# Binding a minibinder to a bacterial acyl-CoA thioesterase

The target was a bacterial acyl-CoA thioesterase of the YbgC/FadM family.

Target sequence: MQFRVYYEDTDAGGVVYHGRYLGFFERGRTEYFRERGFSVQELHDEGTIFPVVRMEIDFRYPARLDDLVQVEVEIASVGNTSFTLLQKLIRVTDEKLLSEAKVTLVCVSEEMKPKRLPTWLKELAGGV

Starting binder sequence: DNMRMYLERVEPGLYIMVLKDGDDYRVSVSADSLGRLLSDPLGWSVKDDINYARYRDLKGEERTARVRL

A model of the two together, with the target as the first chain:
């Protein structure tokens, strides 16, 4: 998923606020699952929600006003009720790694109770 | 660049976010949304332990959480 950095994302010096990266990574994983046939609406209709319970983010180079950026997503591990994504924010013009995140999510019902990960998620990870 | 962020859901409706820039720390508390953080972080002493963050829970009690940075 690619998008442009706008004024609303940046401070007076044209540098992206660190909190805005959370939204960038969220958009990235939302579209990662959509591209593989699992939209947010479809998951919600199945009673499946993936709240984030932890993120660890490294900032290597600042994203700046007018950058074109891409978010990459990889499934790093899959447990019984939780899974971990590795996500990267890359500047498209020169393929520079700007930031990377380890994101831990839990599968819950609409009542916010932990439940087993759906089988399709384990299949996407390529593990058993 | 030495900038790192740690974010953890410490209870339903409450996240802590710790931003580390070298030895400087800031803590922000957000309810219900990762895309929206509450305003100013809780105050931090420069003498706080760098492996732990202090925060105020939804009942107003001070708590600590281990930070993995």
């Amino acid at each position: 998923m690619q998008f442009r950095v706008y004024y609303e994302d940046t401070d007076a010096g044209g540098v992206v606020y660190h909190g805005r990266y959370l939204g960038f990574f969220e958009r990235g994983r939302t579209e990662y699952f959509r591209e593989r046939g699992f939209s947010v609406q479809e998951l919600h209709d199945e009673g499946t929600i993936f709240p984030v319970v932890r993120m660890e983010i490294d900032f290597r180079y600042p994203a700046r006003l007018d950058d074109l950026v891409q978010v990459e997503v990889e499934i790093a591990s899959v447990g019984n009720t939780s899974f971990t994504l590795l996500q990267k924010l890359i500047r498209v013009t020169d393929e520079k790694l700007l930031s990377e995140a380890k994101v831990t999510l839990v599968c819950v019902s609409e009542e916010m109770k932990p439940k087993r990960l759906p089988t399709w998620l384990k299949e996407l990870a390529g593990g058993v | 660049d030495n900038m790192r962020m740690y974010l953890e859901r410490v209870e339903p409706g409450l996240y802590i976010m710790v931003l580390k820039d070298g030895d400087d720390y800031r803590v922000s508390v957000s309810a219900d949304s990762l895309g929206r953080l509450l305003s100013d972080p809780l105050g931090w002493s420069v003498k706080d332990d760098i492996n732990y963050a202090r925060y105020r829970d939804l009942k107003g009690e001070e708590r600590t959480a281990r930070v993995r940075l």

Every structure and outcome here reflects how a computational model saw the interface, and none was measured in a laboratory.

## The first strand and its neighbours

The first design made the mutations Arg4Asp/Glu8Asn/Arg9Lys in the binder's first strand. Arg4 had formed a salt bridge with target Asp58, and Glu8 with target Arg54, while Arg9 had rested against target Val53 and paired with its backbone. The design ranked far worse than the start and could not be placed confidently on the target. Lost charge complementarity was a plausible cause, particularly with an acid introduced opposite Asp58, but the three effects could not be separated.

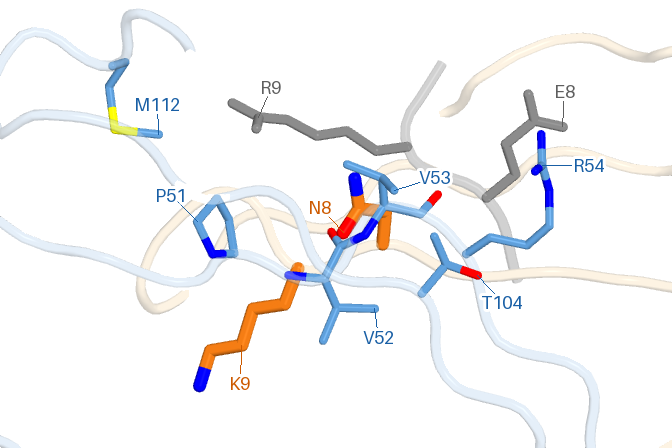
Glu8Asn/Arg9Lys laid onto the earlier pose near target Val53 and Arg54, with old side chains gray, new ones orange and target residues blue. Each close-up shows one of several predicted models, with close polar atoms joined by dashes; the discussion ignores those that don't recur across predictions.

Arg4Tyr/Arg9Glu/Arg68Gly replaced the same two arginines, along with a sixth-strand arginine that had sat near the like charge of target Arg54. This design came out far behind in the prediction. No reliable binding geometry emerged, so any relief of repulsion was apparently outweighed, perhaps by the missing salt bridge or by glycine loosening a strand.

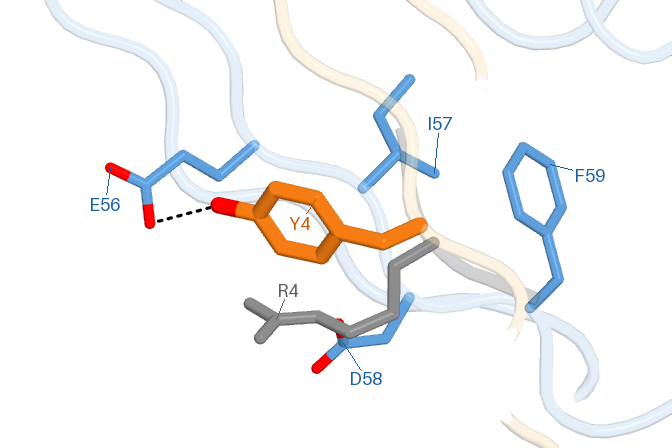
Arg4Tyr beside target Glu56, Ile57, Asp58 and Phe59.

In Arg4His/Tyr6Phe/Leu34Ile, the partner of target Asp58 changed again. Tyr6 had lain against target Arg54 and Glu56, hydrogen bonding to the former, and the loop residue Leu34 had touched target Val52. The ranking was about unchanged, and the start was retained. His4 hydrogen bonded to Asp58, while Phe6 and Ile34 preserved the earlier packing, suggesting that they were adequate substitutes. Binder Leu38 reached target Gly19, and binder Leu19 left target His18.

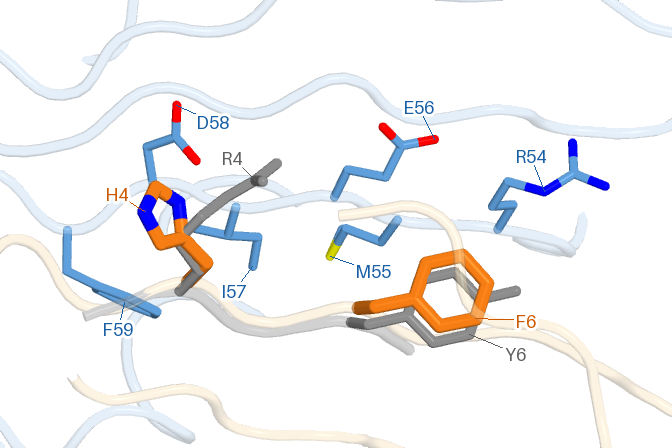
Arg4His/Tyr6Phe along the target strand from Arg54 to Phe59.

Tyr15Ile altered a second-strand residue that had only grazed target Val52. The predicted effect was neutral, and the mutation was not kept. Ile15 made no lasting contact, although binder Arg4 gained a salt bridge to target Glu56 and binder Arg9 a hydrogen bond to the Val52 backbone. The ring seemed dispensable in this setting.

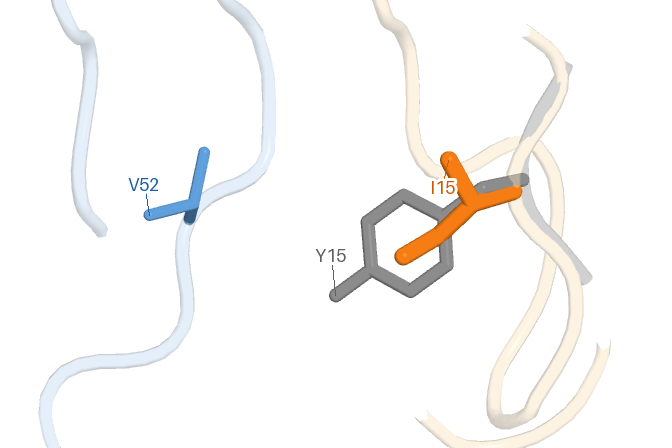
Tyr15Ile near target Val52.

## The patch around target His18 and Phe59

Met5Gln/Glu8Arg/Leu34Thr changed the binder residues facing target Arg54 and Val52, together with Met5. This methionine had nestled among target His18, Leu22, Ile57 and Phe59 while pairing with the Ile57 backbone. The design was predicted to bind far worse, and its position on the target was uncertain. A polar amide may have suited that largely nonpolar patch poorly, though the charge reversal and the threonine could also have contributed.

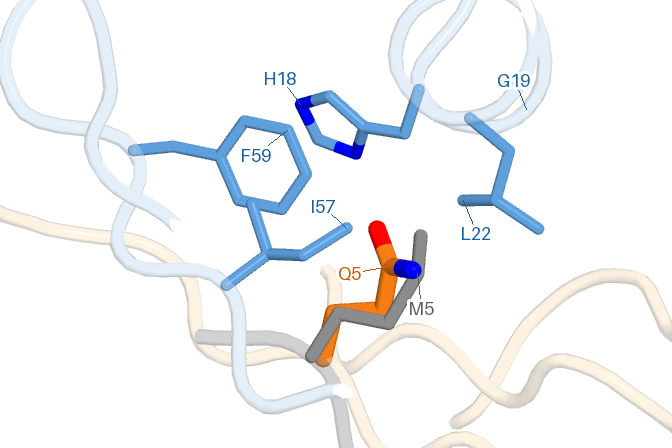
Met5Gln among target His18, Leu22, Ile57 and Phe59.

Met5Tyr/Leu19Ser/Arg68Trp replaced the same methionine, the second-strand leucine that shared its contact with target His18, and the arginine near target Arg54. The predicted effect was strongly negative. With no dependable complex to inspect, the cause could only be inferred: tyrosine may have been too rigid for the patch, and serine too small and polar to replace leucine.

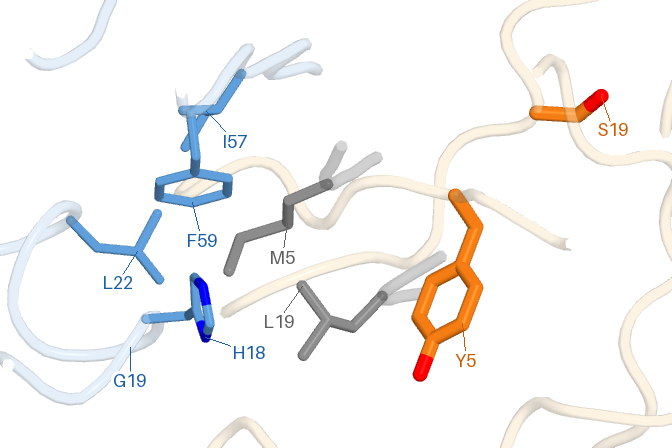
Met5Tyr/Leu19Ser laid onto the earlier pose, with target His18, Leu22, Ile57 and Phe59.

## The loop near target Val52 and the paired strands

Leu34Gln changed only the loop residue that had leaned on target Val52. It came out far ahead in the prediction and became the best design so far. Gln34 lay against a target helix, touching Glu26 and hydrogen bonding to the Gly23 backbone, while binder Ser33 took over at Val52. Binder Arg4 gained a salt bridge to target Glu56, and binder Arg68 a backbone hydrogen bond to target Arg54. Packing was lost between binder Tyr6 and Arg54, and between binder Leu7 and target Leu22. The gain may therefore have reflected a broader resettling of the interface more than any single bond.

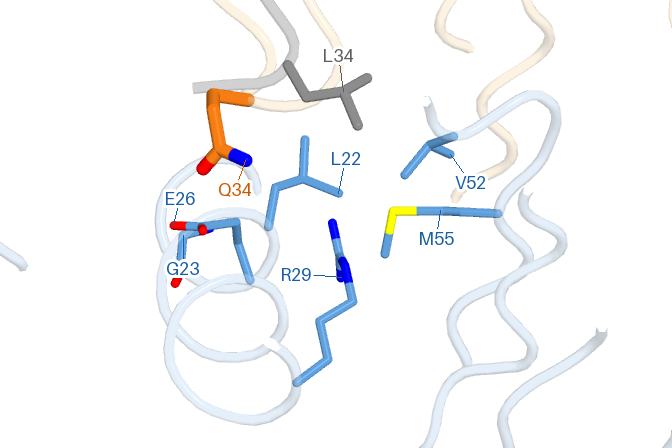
Leu34Gln with target Gly23, Glu26, Arg29 and Val52.

Built on that design, Met5Trp/Glu8Val exchanged the methionine in the target's nonpolar patch and the glutamate bridging to target Arg54. It ranked far worse, yielding no trustworthy docking. Tryptophan may have been too bulky, although the simultaneous removal of the acid left the blame uncertain.

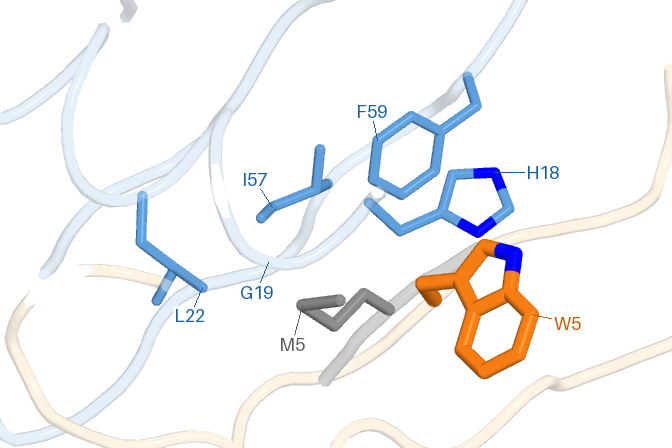
Met5Trp with target His18, Leu22, Ile57 and Phe59.

Arg9Gln/Ser33Ala/Arg54Ser altered the residues touching target Val53 and Val52, plus the binder's own Arg54, a fifth-strand residue with no regular target partner. The design came out level and was set aside. Gln9 kept the packing and backbone bond at Val53, which apparently needed no positive charge. Ala33 still touched Val52, while Gln34 lost its helix contacts with no net penalty.

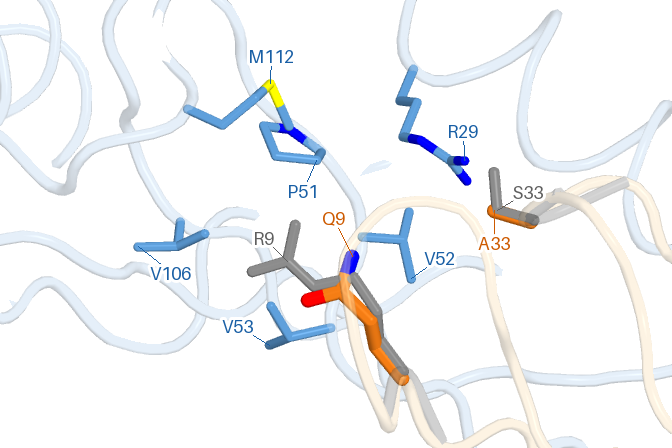
Arg9Gln/Ser33Ala near target Arg29, Val52, Val53 and Met112.

Ser30Ala/Ser33Ala paired the same mutation opposite target Val52 with one in the third strand, where Ser30 had made no sustained target contact. The predicted effect was positive, and both alanines were carried forward. Ala33 rested on Val52, Ala30 found no partner, and Gln34 lost its hydrogen bond to target Gly23. These contacts did not explain the gain. Alanine may have suited the valine surface or the binder's own packing, but neither mutation was tested alone.

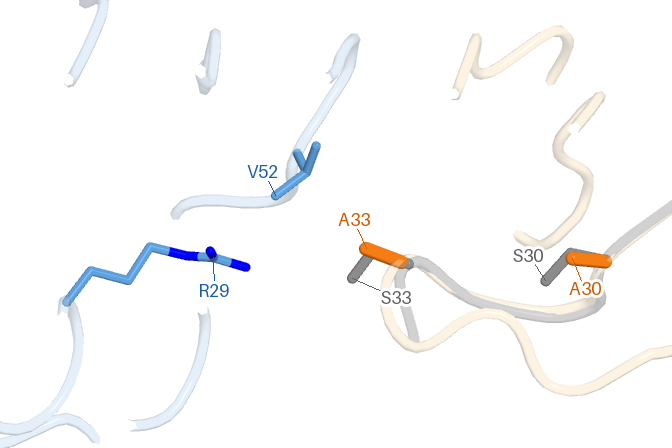
Ser30Ala/Ser33Ala with target Arg29 and Val52.

## Along the target strand and away from it

Arg4Val/Leu7Ile/Met17Glu came next. Arg4 had bridged to target Glu56, Leu7 had touched target Met55 and paired with its backbone, and second-strand Met17 had just brushed target Leu22. The design fell far behind in the prediction. Ile7 retained the Met55 contacts and added Leu22, but Val4 only skimmed the target strand, and binder Asn2 lost its hold on target Asp58. The missing salt bridge, or the charge of Glu17 beside nonpolar Leu22, offered the likeliest explanations.

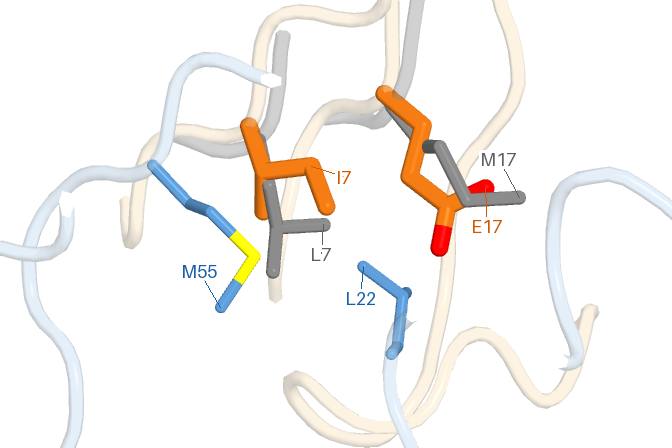
Leu7Ile/Met17Glu beside target Leu22 and Met55.

Arg9Gln/Lys47Glu changed the partner of target Val53 and a fourth-strand lysine that had no stable target contact. It was predicted to bind about equally well and was not adopted. Gln9 again reproduced arginine's contacts, as might be expected where the hydrogen bond belongs to the backbone, and Glu47 stayed unengaged.

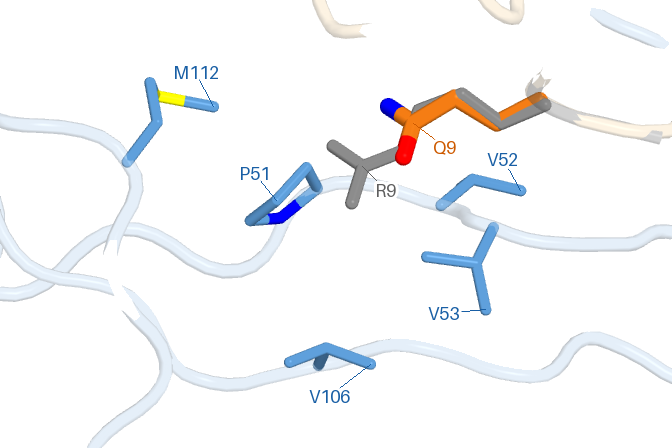
Arg9Gln near target Val53, Val106 and Met112.

In Arg4Lys/Ala31Lys/Gln34Leu, the outgoing arginine had bridged to target Glu56, the loop alanine had lacked a steady partner, and the glutamine had touched target Glu26. The ranking hardly moved, so the best design so far stood. Lys4 bridged to target Asp58, which binder Asn2 no longer contacted, and Lys31 remained free. Leu34 now touched Glu26 instead of its original partner, Val52, suggesting that this version of the loop could reach the helix without glutamine.

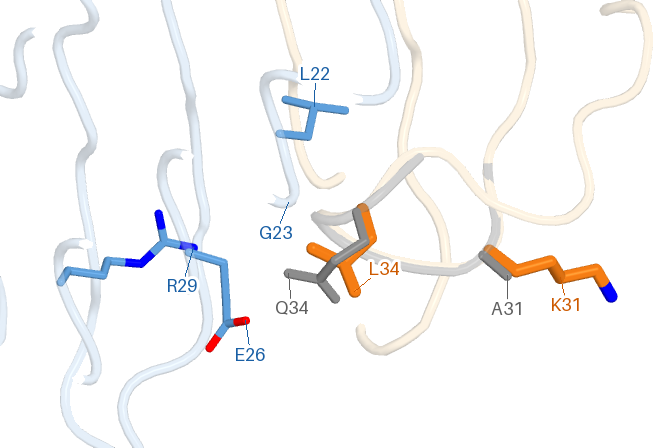
Ala31Lys/Gln34Leu with target Leu22, Gly23, Glu26 and Arg29.

Ile16Leu/Asp21Asn/Asn51Leu changed residues in the second and fifth strands, none of which had touched the target consistently. The design ranked better and became the best design so far. The new residues made no steady target contacts either, and binder Asn2 stopped packing against target Asp58, so the interface offered no explanation. An effect on the binder's own fold was possible, with no single mutation identifiable as its source.

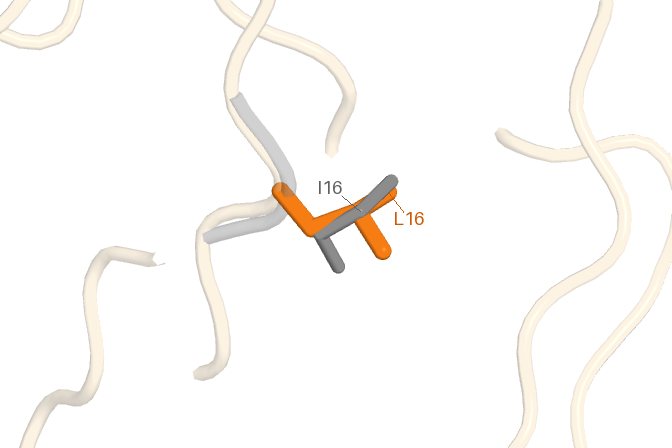
Ile16Leu, with no target residue near enough to be drawn.

## The charged row of target Arg54, Glu56 and Asp58

Glu8Arg/Gln34Leu reversed the charge paired with target Arg54 and replaced a glutamine that by now only grazed the target helix. The predicted effect was negligible, and neither mutation was kept. Arg8 lay against Arg54 despite their like charges, formed a salt bridge with target Glu56 and hydrogen bonded to the target Met55 backbone. Leu34 touched target Glu26, and binder Arg4 added packing on Glu56. The row's alternating charges probably allowed either sign at position 8 to find a partner.

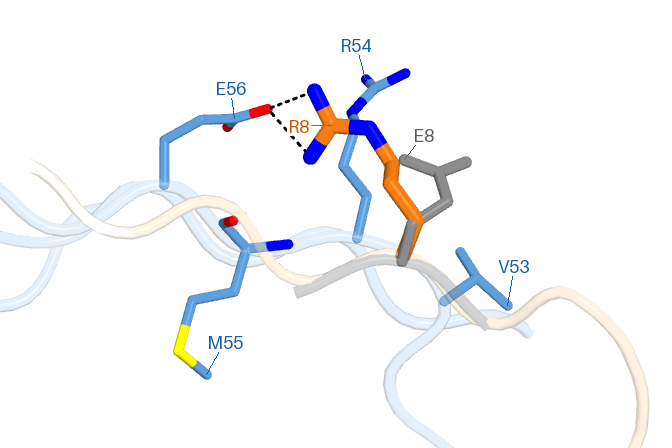
Glu8Arg with target Val53, Arg54, Met55 and Glu56.

Arg4Lys alone replaced an arginine that had bridged to both target Glu56 and Asp58 and lain against the latter. It ranked about the same and was not carried forward. Lys4 kept only the Asp58 salt bridge, which appeared to be enough.

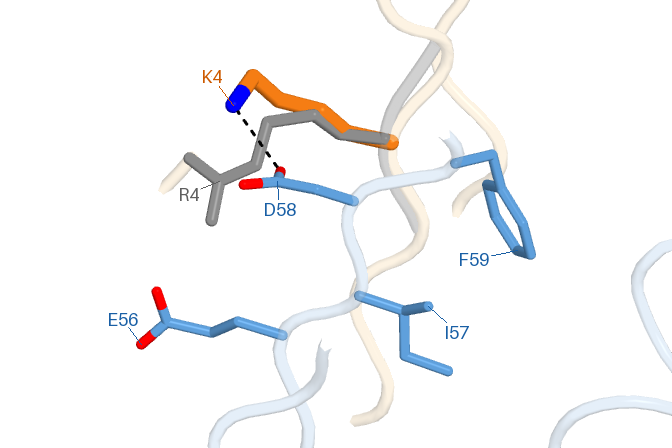
Arg4Lys opposite target Glu56, Ile57, Asp58 and Phe59.

## The whole interface

The best design overall carried Ile16Leu/Asp21Asn/Ser30Ala/Ser33Ala/Leu34Gln/Asn51Leu. It ranked far better than the start, and its interface was predicted with confidence.

Final binder sequence: DNMRMYLERVEPGLYLMVLKNGDDYRVSVAADAQGRLLSDPLGWSVKDDILYARYRDLKGEERTARVRL

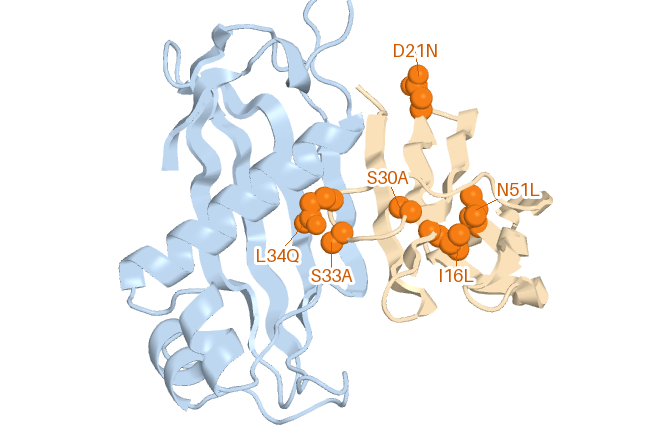
The final complex, with the target pale blue, the binder pale orange and side chains that differ from the start shown as orange spheres.

The predictions favored a binder strand whose positions 3, 5, 7 and 9 paired with the backbones of target Phe59, Ile57, Met55 and Val53. Nonpolar Met3, Met5 and Leu19 of the binder covered the patch around target His18. Flexible, nonpolar methionine looked safest at position 5: designs with glutamine, tyrosine or tryptophan all ranked far worse, though each carried other mutations.

Facing the target's charged row, binder position 4 accepted arginine, lysine or histidine, all able to bond to Asp58, whereas aspartate, tyrosine and valine appeared only in designs that fell far behind. Position 6 accepted tyrosine or phenylalanine, position 8 glutamate or arginine, and position 9 arginine or glutamine. Glutamate at 17 and serine at 19 were suspect, again only as parts of combinations.

In the binder loop, the predictions favored a small residue at 33 against target Val52, with position 34 near the helix. Glutamine there brought a large predicted gain, but designs restoring leucine later did about as well, so its value seemed to depend on the surrounding sequence.